Biochemist: The target is general secretion pathway protein GspF, from Pseudomonadota: MTPRTRDEFLDLVDQLIFEIEEVMMCAQDEGDPEDYEFSELLPVYEQLSGDLKKLHAEVMQGRHVFGEDRDLPFMPLVNKWKQRLPFYNLFATLNAAQKHGF

The starting design is an 85-residue minibinder: SARAEFLKELLEEFKGYAKALIDSDTAFIERLEEEARNSEDGKEKKRLEERIARLKRRLRKRKQRLAARHEEMPEKIRSVEEAAQ

Structure prediction before any mutation:
């Protein structure tokens, strides 16, 4: 399911924000202090959540440029953590839509 | 509408992620419960039971948040379908 419109692109962005924030909230509310693997990922989740919210706002404001085979600015971070991010494929899908454009 | 169909596919994809996450957490908690049952060290057993209690509360909250989100999506899909008509 690749987004084919600006609205569908934003729908995917919204869902990614929800999923990342759900993971972050669970860890903060009833964290497992013995889960050191998650504490390594927490800063990555915080950064990606912020980047996705910025993207959402820029698209809503008409300030975001789609297409031109350009990666989204946060893709280097996503790719660095590819093996550890449960939603990598959805980020890749979002980026494919960004590169293709509308 | 095409957007409504996109949202339906998105919902099913994220339900799949949610199920995988819940199943993984459930299996981990079950392993800890077995460790606690087999522990002969009272302090270790108590520590495990406290960890299990925290993880069970976290899992309940996760299930609740995911269920609430998944109940919201059909309303959004209906709204999108109505706007396309």
């Amino acid at each position: 399911m690749t987004p084919r419109t600006r609205d569908e692109f934003l729908d995917l962005v919204d869902q990614l924000i929800f999923e990342i924030e759900e993971v972050m909230m669970c860890a903060q509310d009833e964290g497992d202090p013995e889960d050191y693997e998650f504490s390594e990922l927490l800063p990555v989740y915080e950064q990606l959540s912020g980047d996705l919210k910025k993207l959402h706002a820029e698209v809503m404001q008409g300030r975001h440029v789609f297409g031109e085979d350009r990666d989204l600015p946060f893709m280097p971070l996503v790719n660095k953590w590819k093996q550890r991010l449960p939603f990598y494929n959805l980020f890749a899908t979002l980026n494919a839509a960004q590169k293709h454009g509308f | 509408s095409a957007r409504a169909e996109f949202l339906k596919e998105l919902l099913e994809e994220f339900k799949g992620y949610a199920k995988a996450l819940i199943d993984s957490d459930t299996a981990f908690i079950e392993r800890l419960e077995e460790e606690a049952r087999n522990s002969e060290d009272g302090k270790e057993k108590k520590r495990l039971e406290e960890r299990i209690a925290r993880l069970k509360r976290r899992l309940r909250k996760r299930k609740q948040r995911l269920a609430a989100r998944h109940e919201e999506m059909p309303e959004k899909i209906r709204s999108v379908e109505e706007a396309a008509q």

How does it sit?

Structural biologist: All the structures and binding effects here are computed predictions, with none measured at the bench. The binder's first helix lays Phe6, Leu10 and Phe14 along the target's N-terminus and adjoining helix. Its second helix presents arginines to the target's acidic Glu22, Glu30, Asp32 and Glu34.

Biochemist: What does the first replacement, R69V, do?

Structural biologist: It is predicted to impair binding. Arg69, in the binder's second helix, rests on target Phe18 and hydrogen-bonds to target Gln15. Valine still touches the ring but cannot make that bond, which may explain the loss.

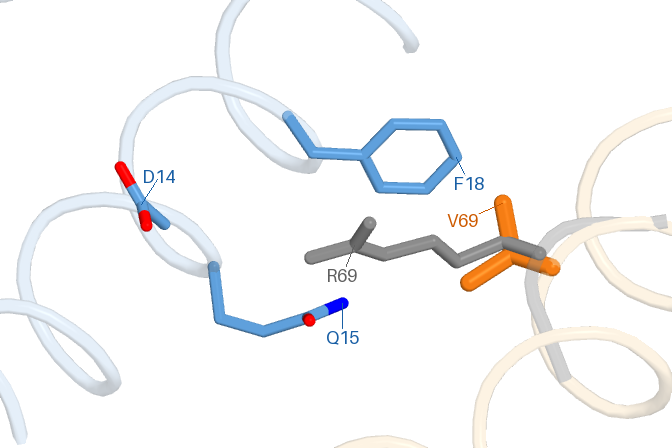
R69V beside target Asp14, Gln15 and Phe18, with the old side chain gray, the new orange and target residues blue. Here and below, any dashes link polar atoms that lie close in one sampled model; the discussion ignores those that don't recur across predictions.

Biochemist: And R3Q with R65E?

Structural biologist: A large predicted loss. In the incumbent, our best design so far, Arg3 forms salt bridges with target Asp7 and Asp11, and Arg65 with target Glu22. The variant cannot be placed reliably. Losing positive charge from both helices probably hurts against this acidic surface, but the blame cannot be divided.

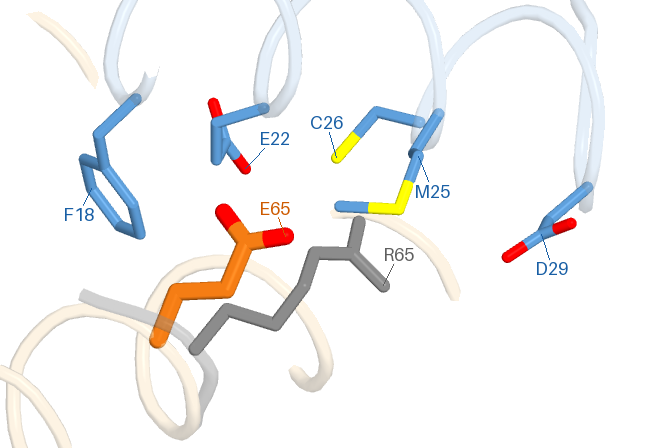
R65E, overlaid on the incumbent's pose, near target Glu22, Met25 and Asp29.

Biochemist: What about A2V with R54N?

Structural biologist: The pair comes out behind in the prediction. Binder position 2 only grazes the target either way, while Asn54 gives up arginine's faint contact with the target loop around Glu30. Binder Arg3 also leaves target Glu8. These small shifts offer no clear explanation.

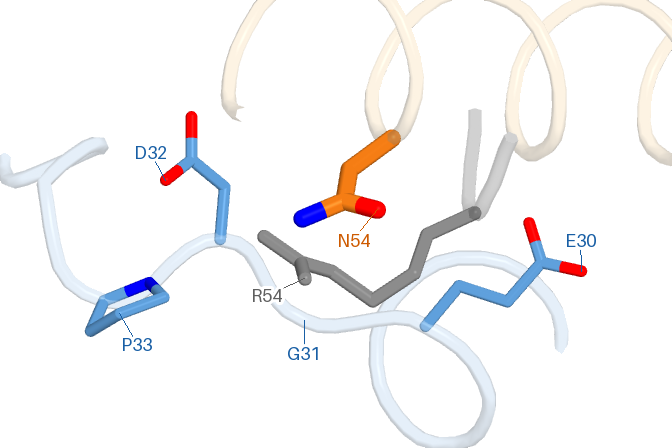
R54N near target Glu30, Gly31, Asp32 and Pro33.

Biochemist: How does R51I fare?

Structural biologist: It is predicted to bind worse. Binder Arg51 pairs with Asp32 and Glu34 in that target loop, whereas isoleucine, short and uncharged, finds no lasting partner. The bridge from binder Lys61 to target Glu30 goes too.

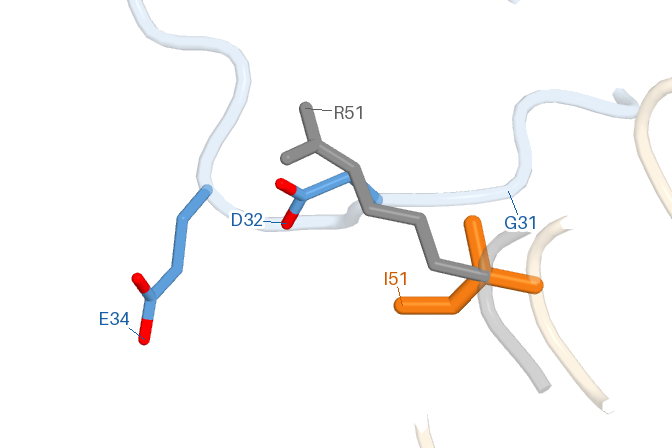
R51I near target Gly31, Asp32 and Glu34.

Biochemist: L7N together with R62L?

Structural biologist: A predicted loss. On the binder's first helix, Asn7 adds a hydrogen bond to target Asp11. On the second, Leu62 stays against target Cys26 but lacks arginine's salt bridge to target Glu22. That may outweigh the new bond, though neither replacement is tested alone.

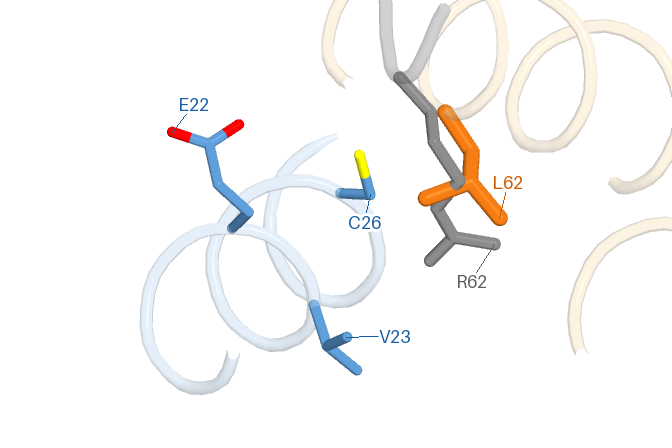
R62L beside target Glu22, Val23 and Cys26.

Biochemist: What happens with L10Y?

Structural biologist: It is predicted to bind far worse. Binder Leu10 nestles among target Met1, Leu12 and Gln15. Tyrosine hydrogen-bonds to the Met1 backbone and reaches target Leu90, but leaves Gln15, and binder Glu13 loses touch with Met1. The ring may be too bulky here, although the contacts hardly explain so large a drop.

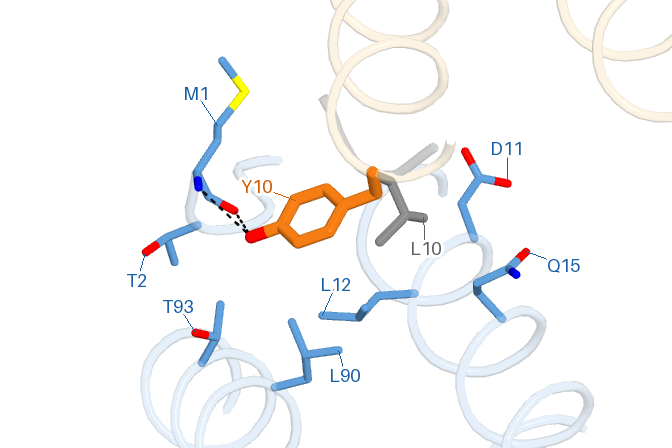
L10Y among target Met1, Leu12, Gln15 and Leu90.

Biochemist: And R62E?

Structural biologist: This falls far behind in the prediction. Contact with target Cys26 survives, but the bridge to target Glu22 disappears and contacts along the acidic loop reshuffle. Leucine loses that bridge too, so I infer that this position favors a positive charge.

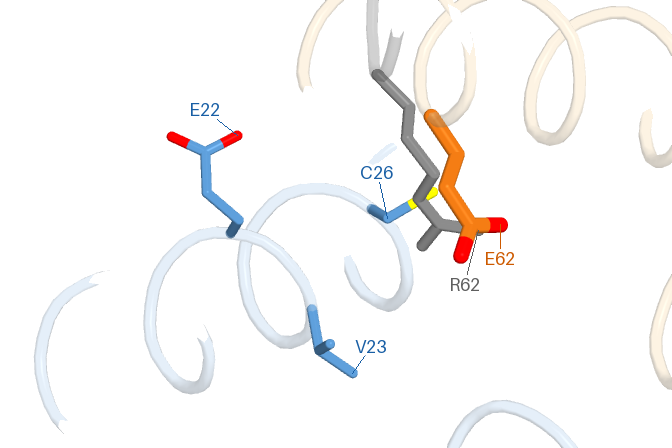
R62E beside target Glu22, Val23 and Cys26.

Biochemist: What does E9D do?

Structural biologist: Predicted binding is essentially unchanged. Either acid leans on target Met1 from the binder's first helix, so the shorter side chain seems sufficient. The incumbent keeps Glu9.

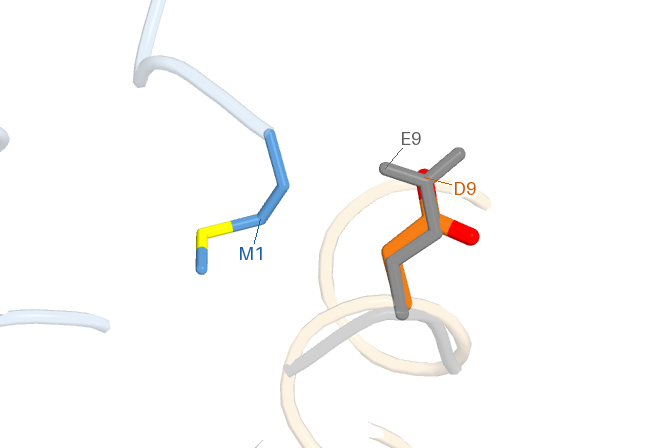
E9D next to target Met1.

Biochemist: How about R58Y?

Structural biologist: It is predicted to impair binding. Binder Arg58 lies against target Cys26 and Glu30; tyrosine keeps Cys26 but trades Glu30 for Ala27. Binder Leu55 also parts from target Asp32. Although binder Arg54 gains a bridge to Asp32, a neutral ring apparently suits this acidic area less well.

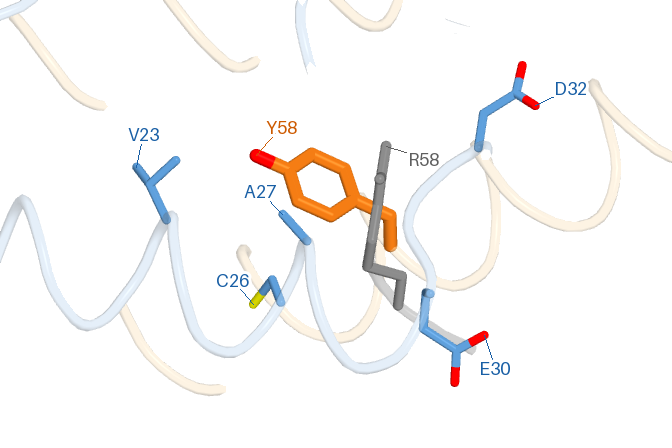
R58Y near target Cys26, Ala27, Glu30 and Asp32.

Biochemist: And L7F combined with R62E?

Structural biologist: The predicted loss is large. No dependable pose emerges, so I cannot say whether binder Phe7 keeps leucine's contact with target Asp11. R62E is already very costly alone, and phenylalanine does not rescue it.

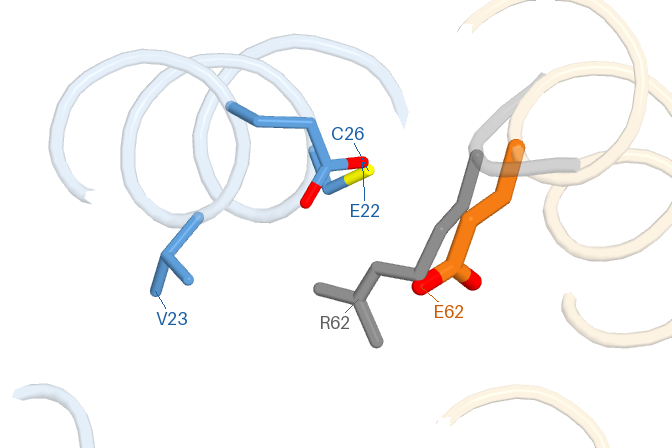
R62E, superimposed on the incumbent's pose, with target Glu22, Val23 and Cys26.

Biochemist: What of L7E with R69P?

Structural biologist: That variant is predicted to bind much worse. Binder Glu7 puts negative charge beside target Asp11, and binder Pro69 abandons target Gln15 and Phe18. The bridge from binder Arg62 to target Glu22 also breaks. Charge repulsion and proline's tendency to disrupt helices could both contribute.

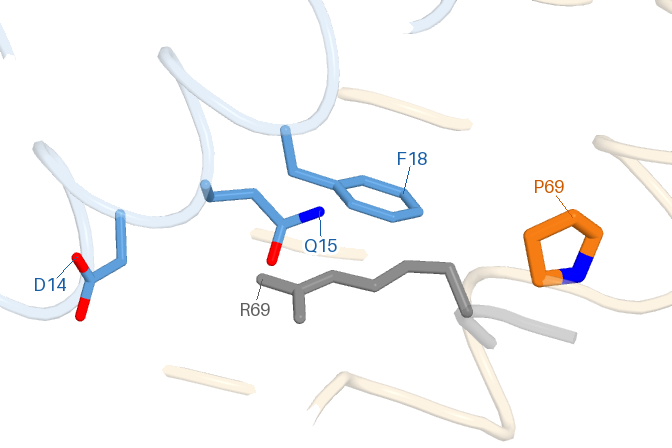
R69P near target Asp14, Gln15 and Phe18.

Biochemist: L7K with R57H?

Structural biologist: It comes out behind in the prediction. Binder Lys7 hydrogen-bonds to target Gln15 instead of resting on Asp11. Binder His57 turns a salt bridge with target Glu30 into a hydrogen bond. Binder Lys61 and Arg62 lose their bridges as well, which a new one from binder Arg69 to target Glu19 apparently cannot offset.

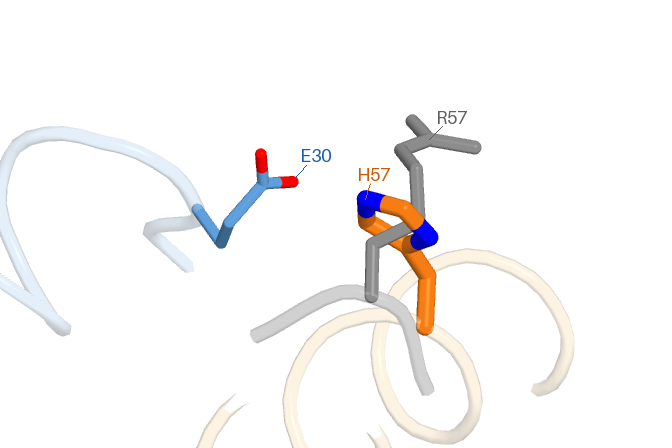
R57H next to target Glu30.

Biochemist: What does L66Y do?

Structural biologist: It is predicted to improve binding, and the variant becomes the incumbent. Leu66, in the binder's second helix, touches only target Phe18. Tyrosine keeps that contact, extends to target Glu19 and Glu22, and hydrogen-bonds to Glu19. A ring tipped with a hydroxyl plausibly suits this border between aromatic and acidic surface.

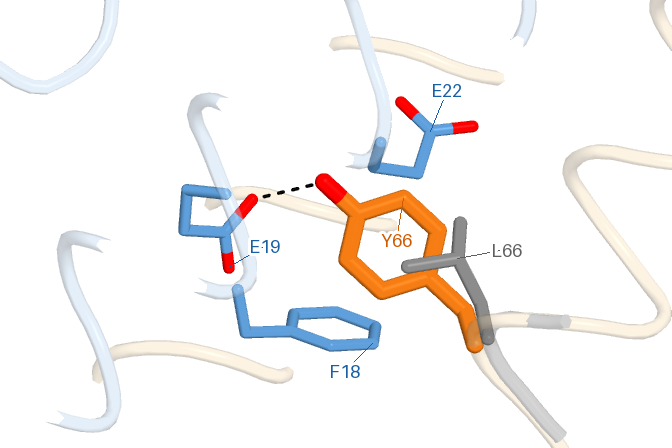
L66Y beside target Phe18, Glu19 and Glu22.

Biochemist: And E13D with Y17R, on that background?

Structural biologist: A predicted gain, so both are carried forward. In the binder's first helix, Asp13 touches target Met1 as glutamate does. Arg17 gives up tyrosine's contacts with target Pro86 and Phe87, keeps Leu90, and forms a salt bridge with Glu19. Binder Tyr66 switches its hydrogen bond to target Glu22. The new bridge could be helping, but this round cannot separate the replacements.

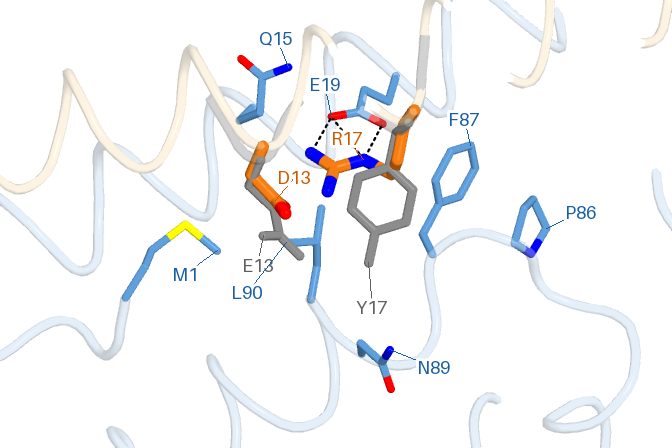
Y17R and E13D with target Met1, Glu19, Pro86, Phe87 and Leu90.

Biochemist: How do K56R and K61R fare together?

Structural biologist: They come out level in the prediction and are not kept. Binder position 56 has no stable target contact with either side chain. Binder Lys61 now rests on target Asp29, which arginine merely brushes.

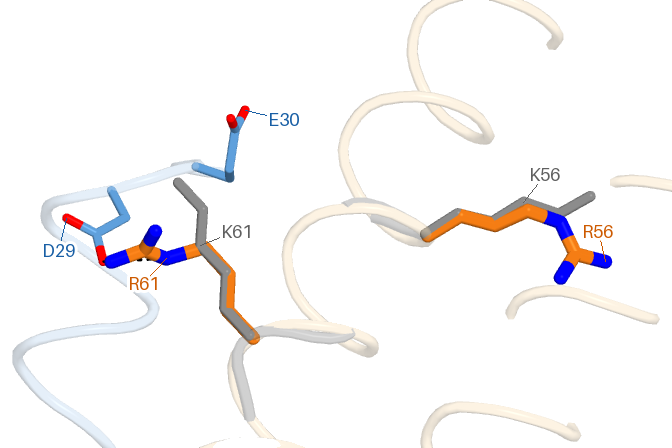
K61R and K56R, with target Asp29 and Glu30.

Biochemist: And K61R alone?

Structural biologist: Predicted binding is about the same, so the incumbent stays. Arginine exchanges lysine's contact with target Asp29 for a glancing one with Glu30. With the charge preserved, the exact contact seems to matter little.

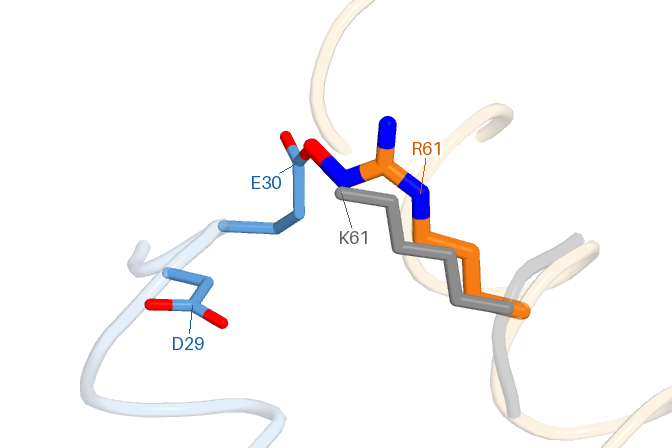
K61R near target Asp29 and Glu30.

Biochemist: What about A18V?

Structural biologist: It is predicted to bind worse. Neither residue at this first-helix position holds a target contact. Binder Arg65 loses a bridge to target Asp29 while binder Lys61 gains contact with target Glu30. Valine's branching might disturb the binder's helix or packing, but no direct contact explains the result.

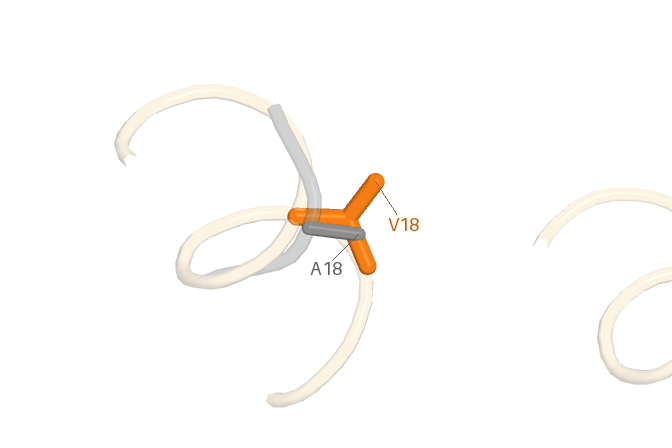
A18V, with no target residue close enough to draw.

Biochemist: Which design is best overall?

Structural biologist: The one carrying E13D, Y17R and L66Y. Its interface is confidently modelled, and it is predicted to bind far better than the start: SARAEFLKELLEDFKGRAKALIDSDTAFIERLEEEARNSEDGKEKKRLEERIARLKRRLRKRKQRYAARHEEMPEKIRSVEEAAQ

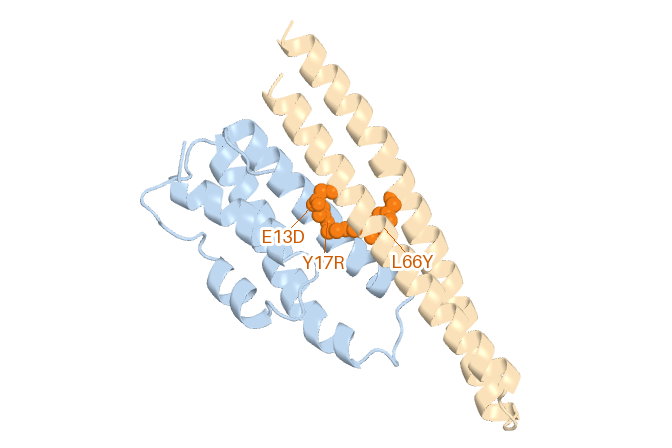
The final complex, target pale blue and binder pale orange, with the side chains changed by E13D, Y17R and L66Y as orange spheres.

Biochemist: So what does this target want from a binder?

Structural biologist: The predictions favor long, positive side chains that reach its acids. The clearest cases are binder Arg62 at target Glu22, Arg51 at target Asp32 and Glu34, and Arg58 near target Glu30. Binder Arg3, Arg17, Arg57 and Arg65 fit that pattern, though their evidence comes from paired replacements. Beside target Phe18, the predictions favor side chains that both pack and hydrogen-bond, as binder Tyr66 and Arg69 do. Binder Phe6, Leu7, Leu10 and Phe14 supply nonpolar packing, with leucine strongly preferred to tyrosine at 10; the phenylalanines are untested.

The predictions argue against acids facing the target's acids, against trading the contacting arginines for neutral residues, and probably against proline within a helix. Even a small position without target contacts, such as binder Ala18, may not welcome extra bulk.